Mutating a nanobody against the bacterial RNA-binding protein KhpA

Target, KhpA: MPETMTGELVEYLAKVLVDHPEAVSVTEEVHGDRVTVHLTVHEDDYGKVIGKGGRIATSLRTLAKVAAVREDVRVNVEIGH

Starting nanobody, numbered sequentially along the chain: QVQLVESGGGLVQAGGSLRLSCAASGITISGYSMAWYRQDPGKQRALVARIFRLGSTVYDDSVKGRFTISRDNAKNTVHLQMNSLKPEDTAVYYCNAATFFTGDNYWGQGTQVTVSS

This is the structural model for those sequences.
């Protein structure tokens, strides 16, 4: 369950993009000033969050950086298989 | 109405300690990312410490090991324990409460901390 604004944003956007929103899972690791957001989705939905040529994943990471500014943390988004 | 009221600031000699308190009303802080920011004259507010909803913390590098942020959701308060204070820590300190989806971003009035050499 996300505790950071970045984690909340990533969870919200992933649930909108996928066919199985109930399988979306976001977890967070906080180390120093860095937050790593781990996104997993239903195995059939990874293409929907990565997108052709990685375009969706790139957009998600860009938006996550914007949300991280609101909490003044540095963020990394990892999308798992 | 939402209020964040800071207290515990003041004048202290270098090497001393202060404990800042932030009492919230009009919100339940358990749903909020809570933070202390500082502001120097002519500059934007800068993050000092943040405590997330589940208790994870981040600190500015200049205060690590000296400052500790904590939250007490039952008392609706946040604290900043400031140890080994330096003249460079002199600033106005602000309490902040923020959420993502409702867009809440509340600030206290600020409390002055002055560290004399």
């Amino acid at each position: 369950m996300p505790e950071t604004m970045t984690g909340e944003l990533v969870e919200y956007l992933a649930k909108v993009l996928v066919d199985h929103p109930e399988a979306v899972s976001v977890t967070e690791e906080v180390h120093g000033d860095r937050v790593t957001v781990h996104l997993t989705v239903h195995e059939d939905d990874y293409g929907k969050v990565i997108g052709k040529g990685g375009r969706i994943a790139t957009s998600l990471r860009t938006l996550a950086k914007v949300a991280a500014v609101r909490e003044d943390v540095r963020v990394n988004v990892e999308i798992g298989h | 109405q939402v209020q964040l009221v800071e207290s515990g600031g003041g004048l202290v000699q270098a090497g001393g300690s202060l404990r800042l308190s932030c009492a919230a009303s009009g919100i339940t802080i358990s749903g909020y990312s809570m933070a202390w920011y500082r502001q120097d004259p002519g500059k934007q507010r800068a993050l000092v410490a943040r405590i997330f909803r589940l208790g994870s913390t981040v600190y500015d590098d200049s205060v690590k090991g000296r400052f500790t942020i904590s939250r007490d959701n039952a008392k609706n308060t946040v604290h900043l324990q400031m140890n080994s204070l330096k003249p460079e820590d002199t600033a106005v300190y602000y309490c902040n409460a923020a959420t993502f989806f409702t867009g809440d971003n509340y600030w206290g009035q600020g409390t002055q901390v002055t560290v004399s050499s």

All structures and outcomes here are computed predictions of the binding interface, not measurements.

1. Problem: In the binder's CDR2 loop, Arg53 forms a salt bridge with target Glu8 and hydrogen-bonds to the backbone of target Pro2, while Leu54 rests against target Glu3. How would binding shift with R53M and L54A? Solution: It would likely weaken. No reliable bound structure emerges, so explanations are tentative, but losing the positive charge beside an acidic patch is a plausible cost. The starting design remains the current lead.

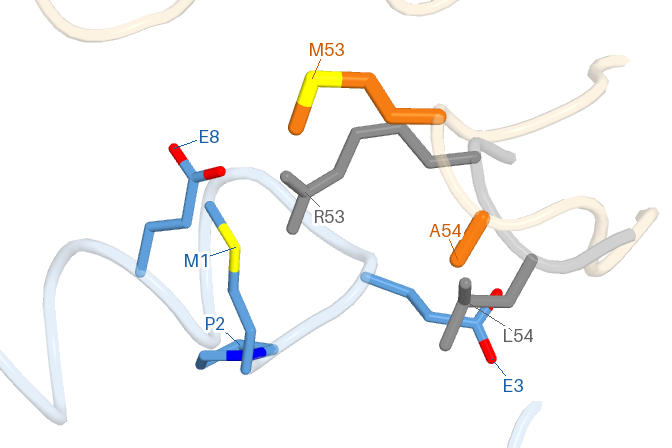
R53M and L54A near target Pro2, Glu3 and Glu8, with old side chains gray, new ones orange and target residues blue. Throughout, dashed lines are the polar contacts of just the one model drawn; the text goes by what most predictions agree on, which may be fewer bonds.

2. Problem: Binder Ser33, in CDR1, hydrogen-bonds to target Glu71, and binder Val58 lies against target Gly32, Asp33 and Val73. Do S33R and V58A impair binding? Solution: Yes, predicted binding is impaired. The variant cannot be placed with confidence. Arginine complements glutamate in charge, but may be too long for a site that serine already reaches.

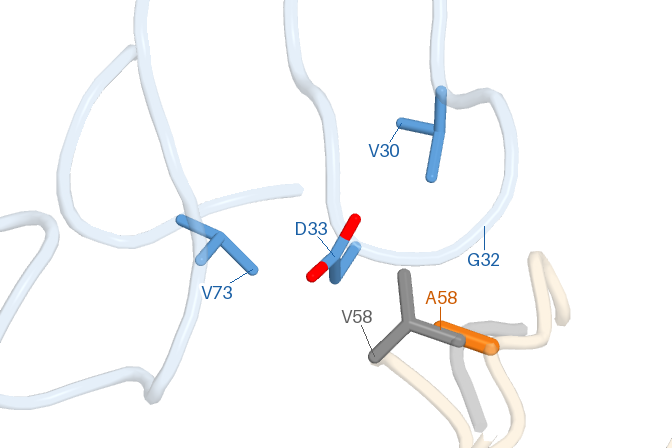
V58A beside target Gly32, Asp33 and Val73.

3. Problem: Binder Arg53 pairs with target Glu8, while binder Ser56 hydrogen-bonds to target Glu3 and touches Val30. Will the target be bound less tightly after R53M and S56H? Solution: Yes, less tightly, by prediction. The new contacts are uncertain. Methionine again cannot form the salt bridge, and histidine may fit poorly in place of a small hydroxyl.

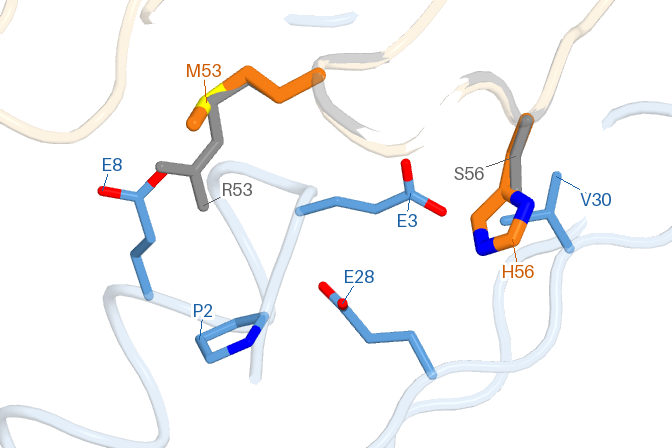
R53M and S56H overlaid on the earlier pose, near target Glu3, Glu8 and Val30.

4. Problem: Binder Arg50 hydrogen-bonds to the backbone of target Glu71, and binder Val58 meets the target loop at Gly32 and Asp33. Do R50E and V58P leave binding better or worse than in the current lead? Solution: Worse, as modelled, with no dependable geometry. Glutamate could be repelled by target Glu71 and Asp72, and proline could distort the binder's backbone.

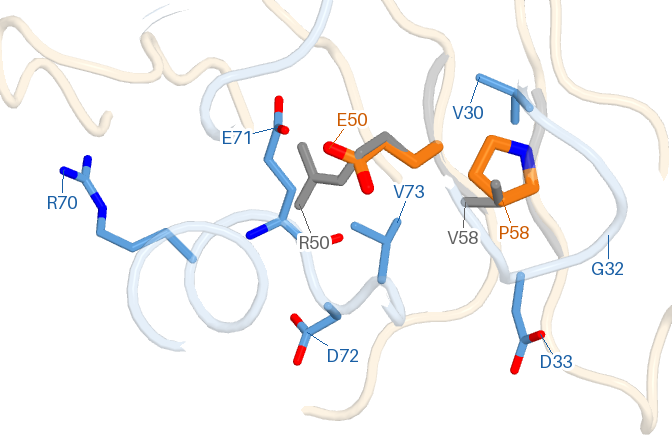
R50E and V58P overlaid on the earlier pose, near target Gly32, Asp33, Glu71 and Asp72.

5. Problem: Binder Phe52 nestles among target Glu3, Thr4, Val30 and Glu71. Binder Phe101, in CDR3, lies against Glu8 and Tyr12 of a target helix. How does the variant with F52R and F101E stack up against the current lead? Solution: Far behind it in predicted binding. Its placement is unresolved. Two aromatic surfaces give way to charges, probably sacrificing packing, and the new glutamate may repel target Glu8.

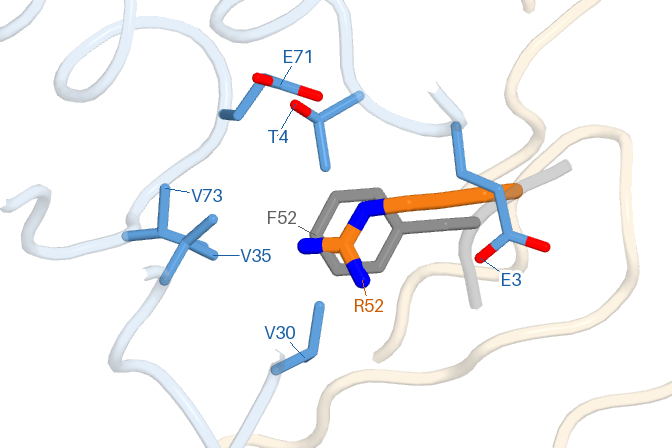
F52R among target Glu3, Thr4, Val30 and Glu71.

6. Problem: Binder Arg53 reaches target Pro2, Glu3 and Glu8, and the backbone of binder Thr99 hydrogen-bonds to target Arg70. If built, would a variant with R53L and T99S beat the current lead at binding? Solution: Probably not; it would fall short. No trustworthy complex is obtained. Serine could in principle keep a backbone bond, so suspicion falls on losing Arg53, though that mutation is not tested alone.

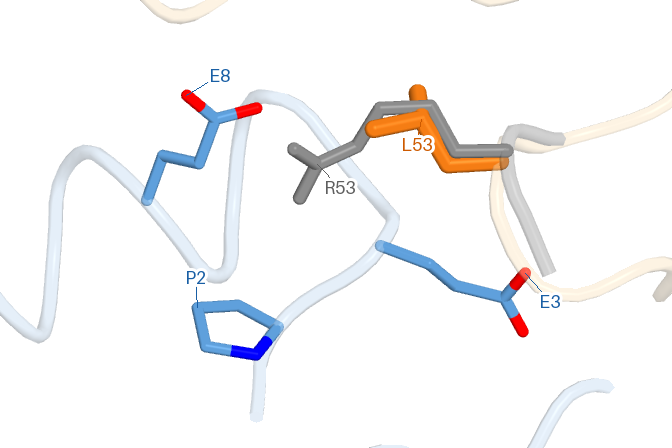
R53L overlaid on the earlier pose, near target Pro2, Glu3 and Glu8.

7. Problem: Binder Ser56 bonds to target Glu3, and binder Phe101 covers target Glu8 and Tyr12. How would binding shift with S56N and F101T? Solution: It would probably weaken. The interface cannot be read reliably, but threonine seems too small to replace the ring, and asparagine may not reproduce serine's bonding geometry.

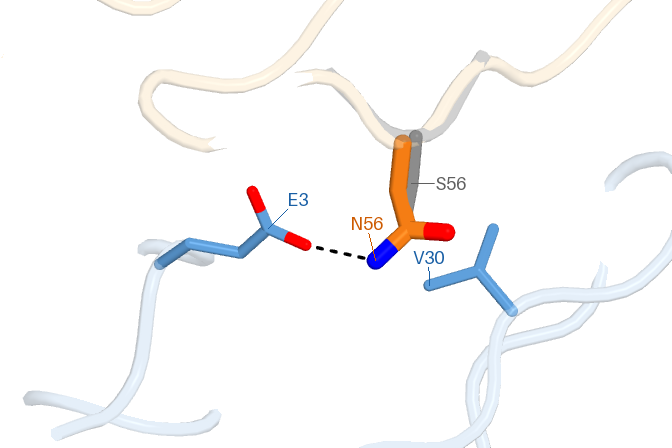
S56N beside target Glu3 and Val30.

8. Problem: Binder Phe100, in CDR3, presses against Met5, Glu8 and Leu9 on the target helix. Does F100L impair binding? Solution: No, it greatly improves predicted binding. Leucine keeps the contacts with target Met5 and Leu9 and drops the one with Glu8, while binder Ser56 gains a backbone hydrogen bond to target Glu3. The smaller hydrophobic side chain may fit better and let CDR2 settle. This variant becomes the current lead.

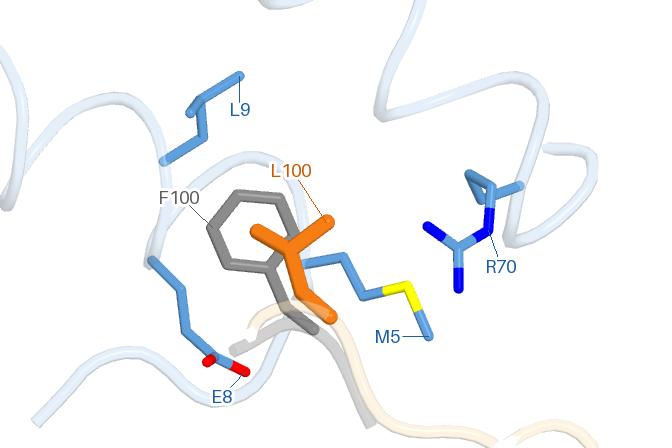
F100L against target Met5, Glu8 and Leu9.

9. Problem: Binder Phe101 sits on target Glu8 and Tyr12, whereas binder Asp104 only grazes target Arg70. Will the target be bound less tightly after F101R and D104E? Solution: Yes, far less tightly, the prediction says. No clear binding mode appears. Arginine could pair with target Glu8, but that possibility apparently does not repay the lost aromatic packing.

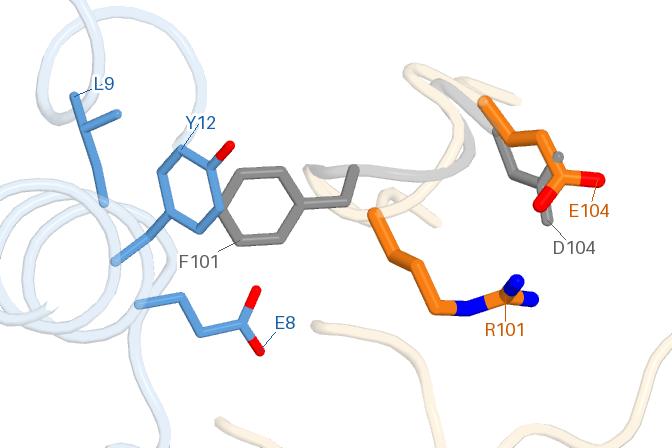
F101R and D104E, with target Glu8, Leu9 and Tyr12.

10. Problem: Binder Ser56 now holds target Glu3 through both backbone and side chain, and binder Phe101 leans on target Glu8 and Tyr12. Do S56Y and F101Q leave binding better or worse? Solution: Much worse, as computed. The contacts are undetermined. Tyrosine may crowd the serine site, and polar glutamine is probably a poor substitute for a flat hydrophobic ring.

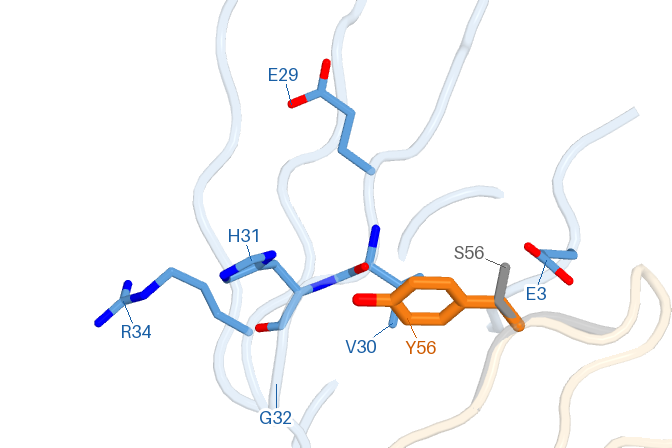
S56Y overlaid on the earlier pose, near target Glu3 and Val30.

11. Problem: Binder Ser56 engages target Glu3 and Val30, and binder Leu100 fits against target Met5 and Leu9. How does the variant with S56F and L100H compare with the current lead? Solution: Its expected binding is far behind. It finds no convincing position on the target. Likely costs are the missing serine hydroxyl and a polar histidine facing two hydrophobic side chains.

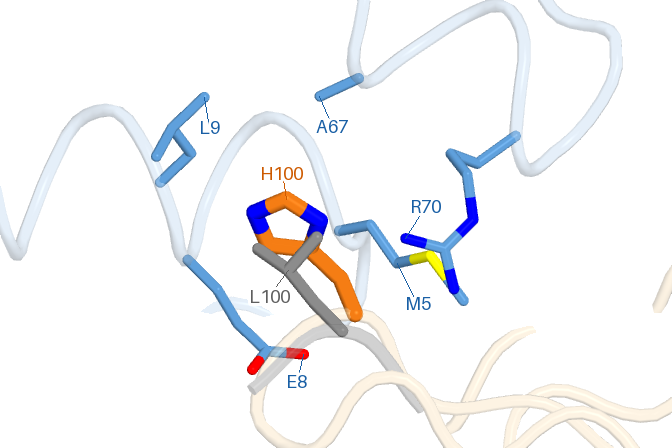
L100H overlaid on the earlier pose, near target Met5, Glu8 and Leu9.

12. Problem: Binder Leu54 touches target Glu3 and bonds to it through the backbone, while binder Asp104 brushes target Arg70. If built, would a variant with L54Y and D104E beat the current lead at binding? Solution: Most likely, yes. Both new residues keep the old contacts, so these do not explain the gain, and neither mutation can be credited alone. Both are carried forward.

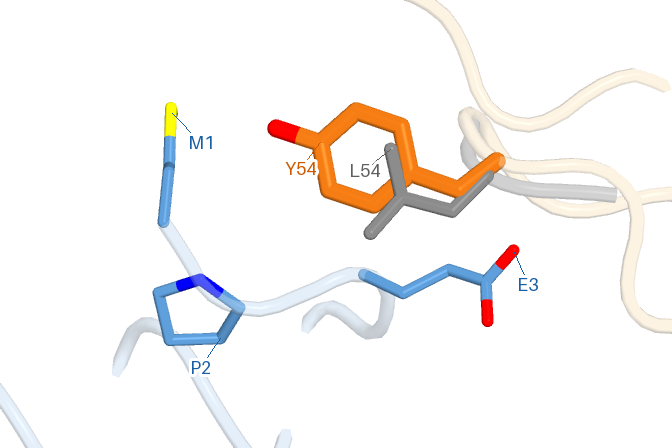
L54Y beside target Met1, Pro2 and Glu3.

13. Problem: Binder Phe52 spans target Glu3, Thr4, Val30 and Glu71, and binder Leu100 meets target Met5 and Leu9. How would binding shift with F52R and L100F? Solution: It would likely weaken sharply. The bound arrangement is uncertain. L100F undoes an earlier large gain, and F52R again accompanies a steep decline, suggesting that this site prefers a ring despite its acidic neighbors.

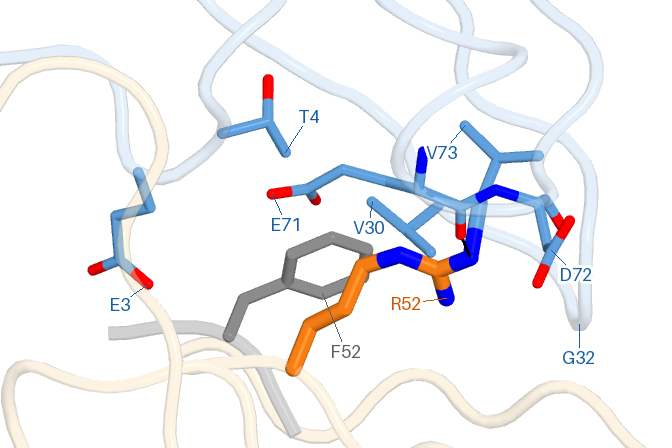
F52R surrounded by target Glu3, Thr4, Val30 and Glu71.

14. Problem: Binder Ala98 scarcely reaches target Met5, while binder Leu100 sits against target Met5 and Leu9. Do A98L and L100G impair binding? Solution: Yes, modelled binding is severely impaired. Leu98 now contacts target Met5, Arg70 and Glu71, but Gly100 hardly meets the helix. The hydrogen bonds from binder Ser33 to target Glu71 and binder Thr99 to target Arg70 disappear, as does binder Arg53's packing against target Glu8. Moving the bulk to position 98 may wedge the surfaces apart.

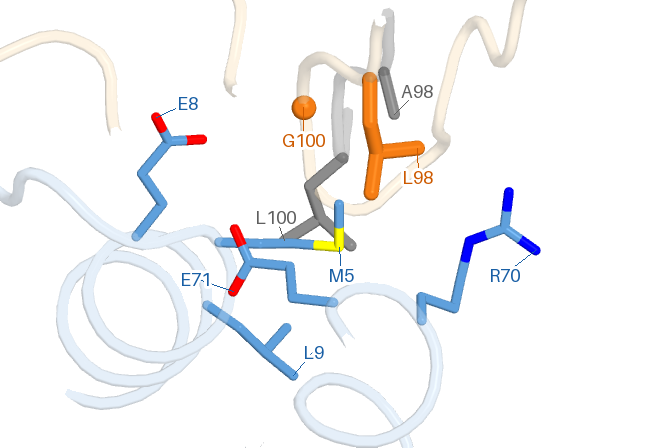
A98L and L100G near target Met5, Leu9, Arg70 and Glu71.

15. Problem: In the current lead, Phe101 lies across target Glu8, Leu9 and Tyr12. Will the target be bound less tightly after F101P? Solution: Yes, much less tightly, by prediction. No credible complex results. This lone mutation supports a need for the ring, although proline may also bend CDR3 out of shape.

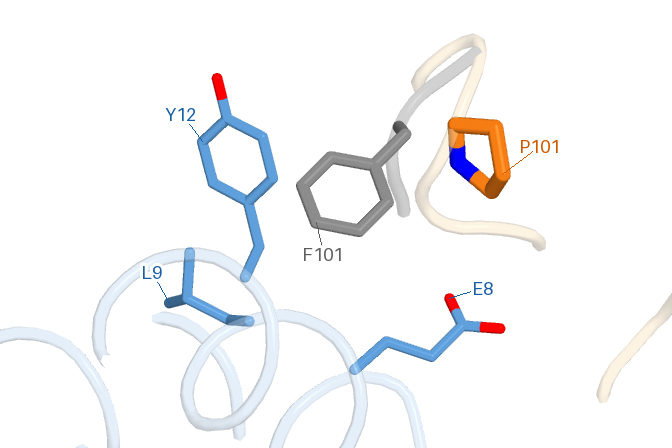
F101P facing target Glu8, Leu9 and Tyr12.

16. Problem: Binder Ser56 bonds to target Glu3 by backbone and hydroxyl, and rests on target Val30. Does S56Y alone leave binding better or worse? Solution: Worse, as predicted. Tyrosine keeps the backbone bond, lies against target Glu3 and Val30, and hydrogen-bonds to the Val30 backbone. Binder Arg50 also gains a salt bridge with target Asp72. However, the side-chain bond to Glu3 goes, and binder Phe52 loses its packing against Val30. These losses seem to outweigh the additions.

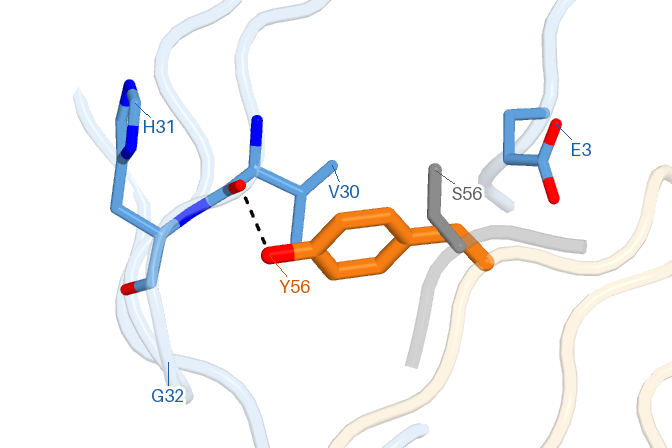
S56Y near target Glu3, Val30, His31 and Gly32.

17. Problem: Binder Val58 contacts target Gly32, Asp33 and Val73, while binder Tyr59 has no consistent partner. How does the variant with V58A and Y59Q stack up against the current lead? Solution: Ahead of it in predicted binding. Ala58 only skims the target, but the Gln59 backbone hydrogen-bonds to that of target Gly32. Less bulk may let the backbones approach, though the mutations are not separated. This also hints that S33R was the burden in variant 2. Both V58A and Y59Q are kept.

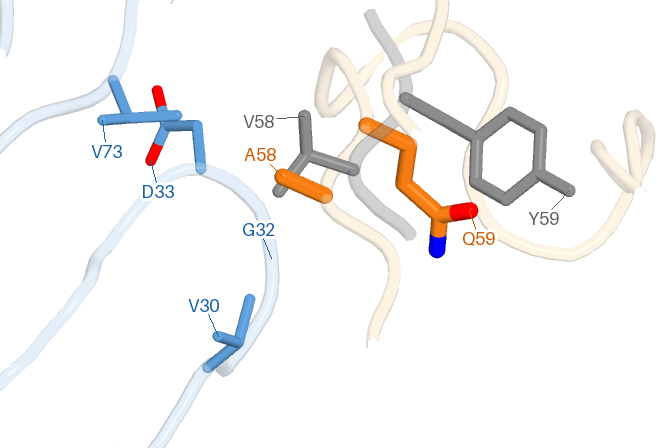
V58A and Y59Q beside target Val30, Gly32, Asp33 and Val73.

The best design overall is variant 17, carrying L54Y, V58A, Y59Q, F100L and D104E. It is predicted to bind far better than the start, with moderate confidence in the modelled interface.

Final design: QVQLVESGGGLVQAGGSLRLSCAASGITISGYSMAWYRQDPGKQRALVARIFRYGSTAQDDSVKGRFTISRDNAKNTVHLQMNSLKPEDTAVYYCNAATLFTGENYWGQGTQVTVSS

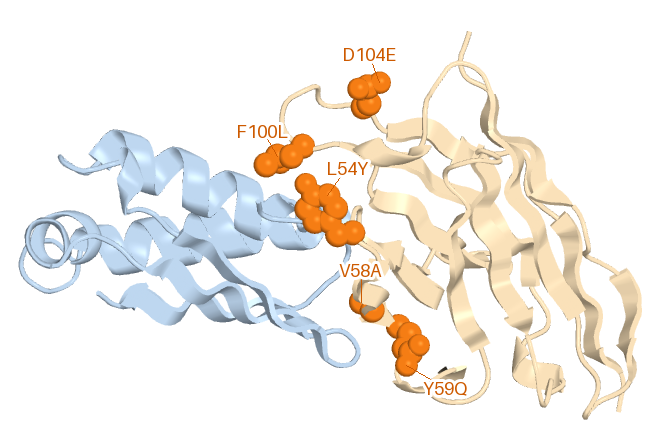
The final complex, with the target pale blue, the binder pale orange and side chains that differ from the start as orange spheres.

What does KhpA want from a binder? The predictions favor hydrophobic side chains of suitable size on its first helix: leucine at binder position 100 against target Met5 and Leu9, and phenylalanine at 101 against target Glu8, Leu9 and Tyr12. In CDR2, they favor aromatic Phe52 for packing, positive Arg53 for target Glu8 and small, polar Ser56 for target Glu3. The binder's backbone adds bonds from positions 54 to 56 to target Glu3 and, in the design with Ala58 and Gln59, to target Gly32. Binder Ser33 and Arg50 hold target Glu71, while the untested framework residues Tyr37 and Leu47 meet target Asp72.

The predictions disfavor phenylalanine at binder position 100, proline at 101 and tyrosine at 56. Paired mutations also argue, less directly, against glycine or histidine at 100, charged or polar replacements for Phe52 and Phe101, extra bulk at 33 or 98, and removing either CDR2 arginine. Although the site is acidic, every variant that introduces an arginine is predicted to bind worse, so fit appears to matter more than added charge.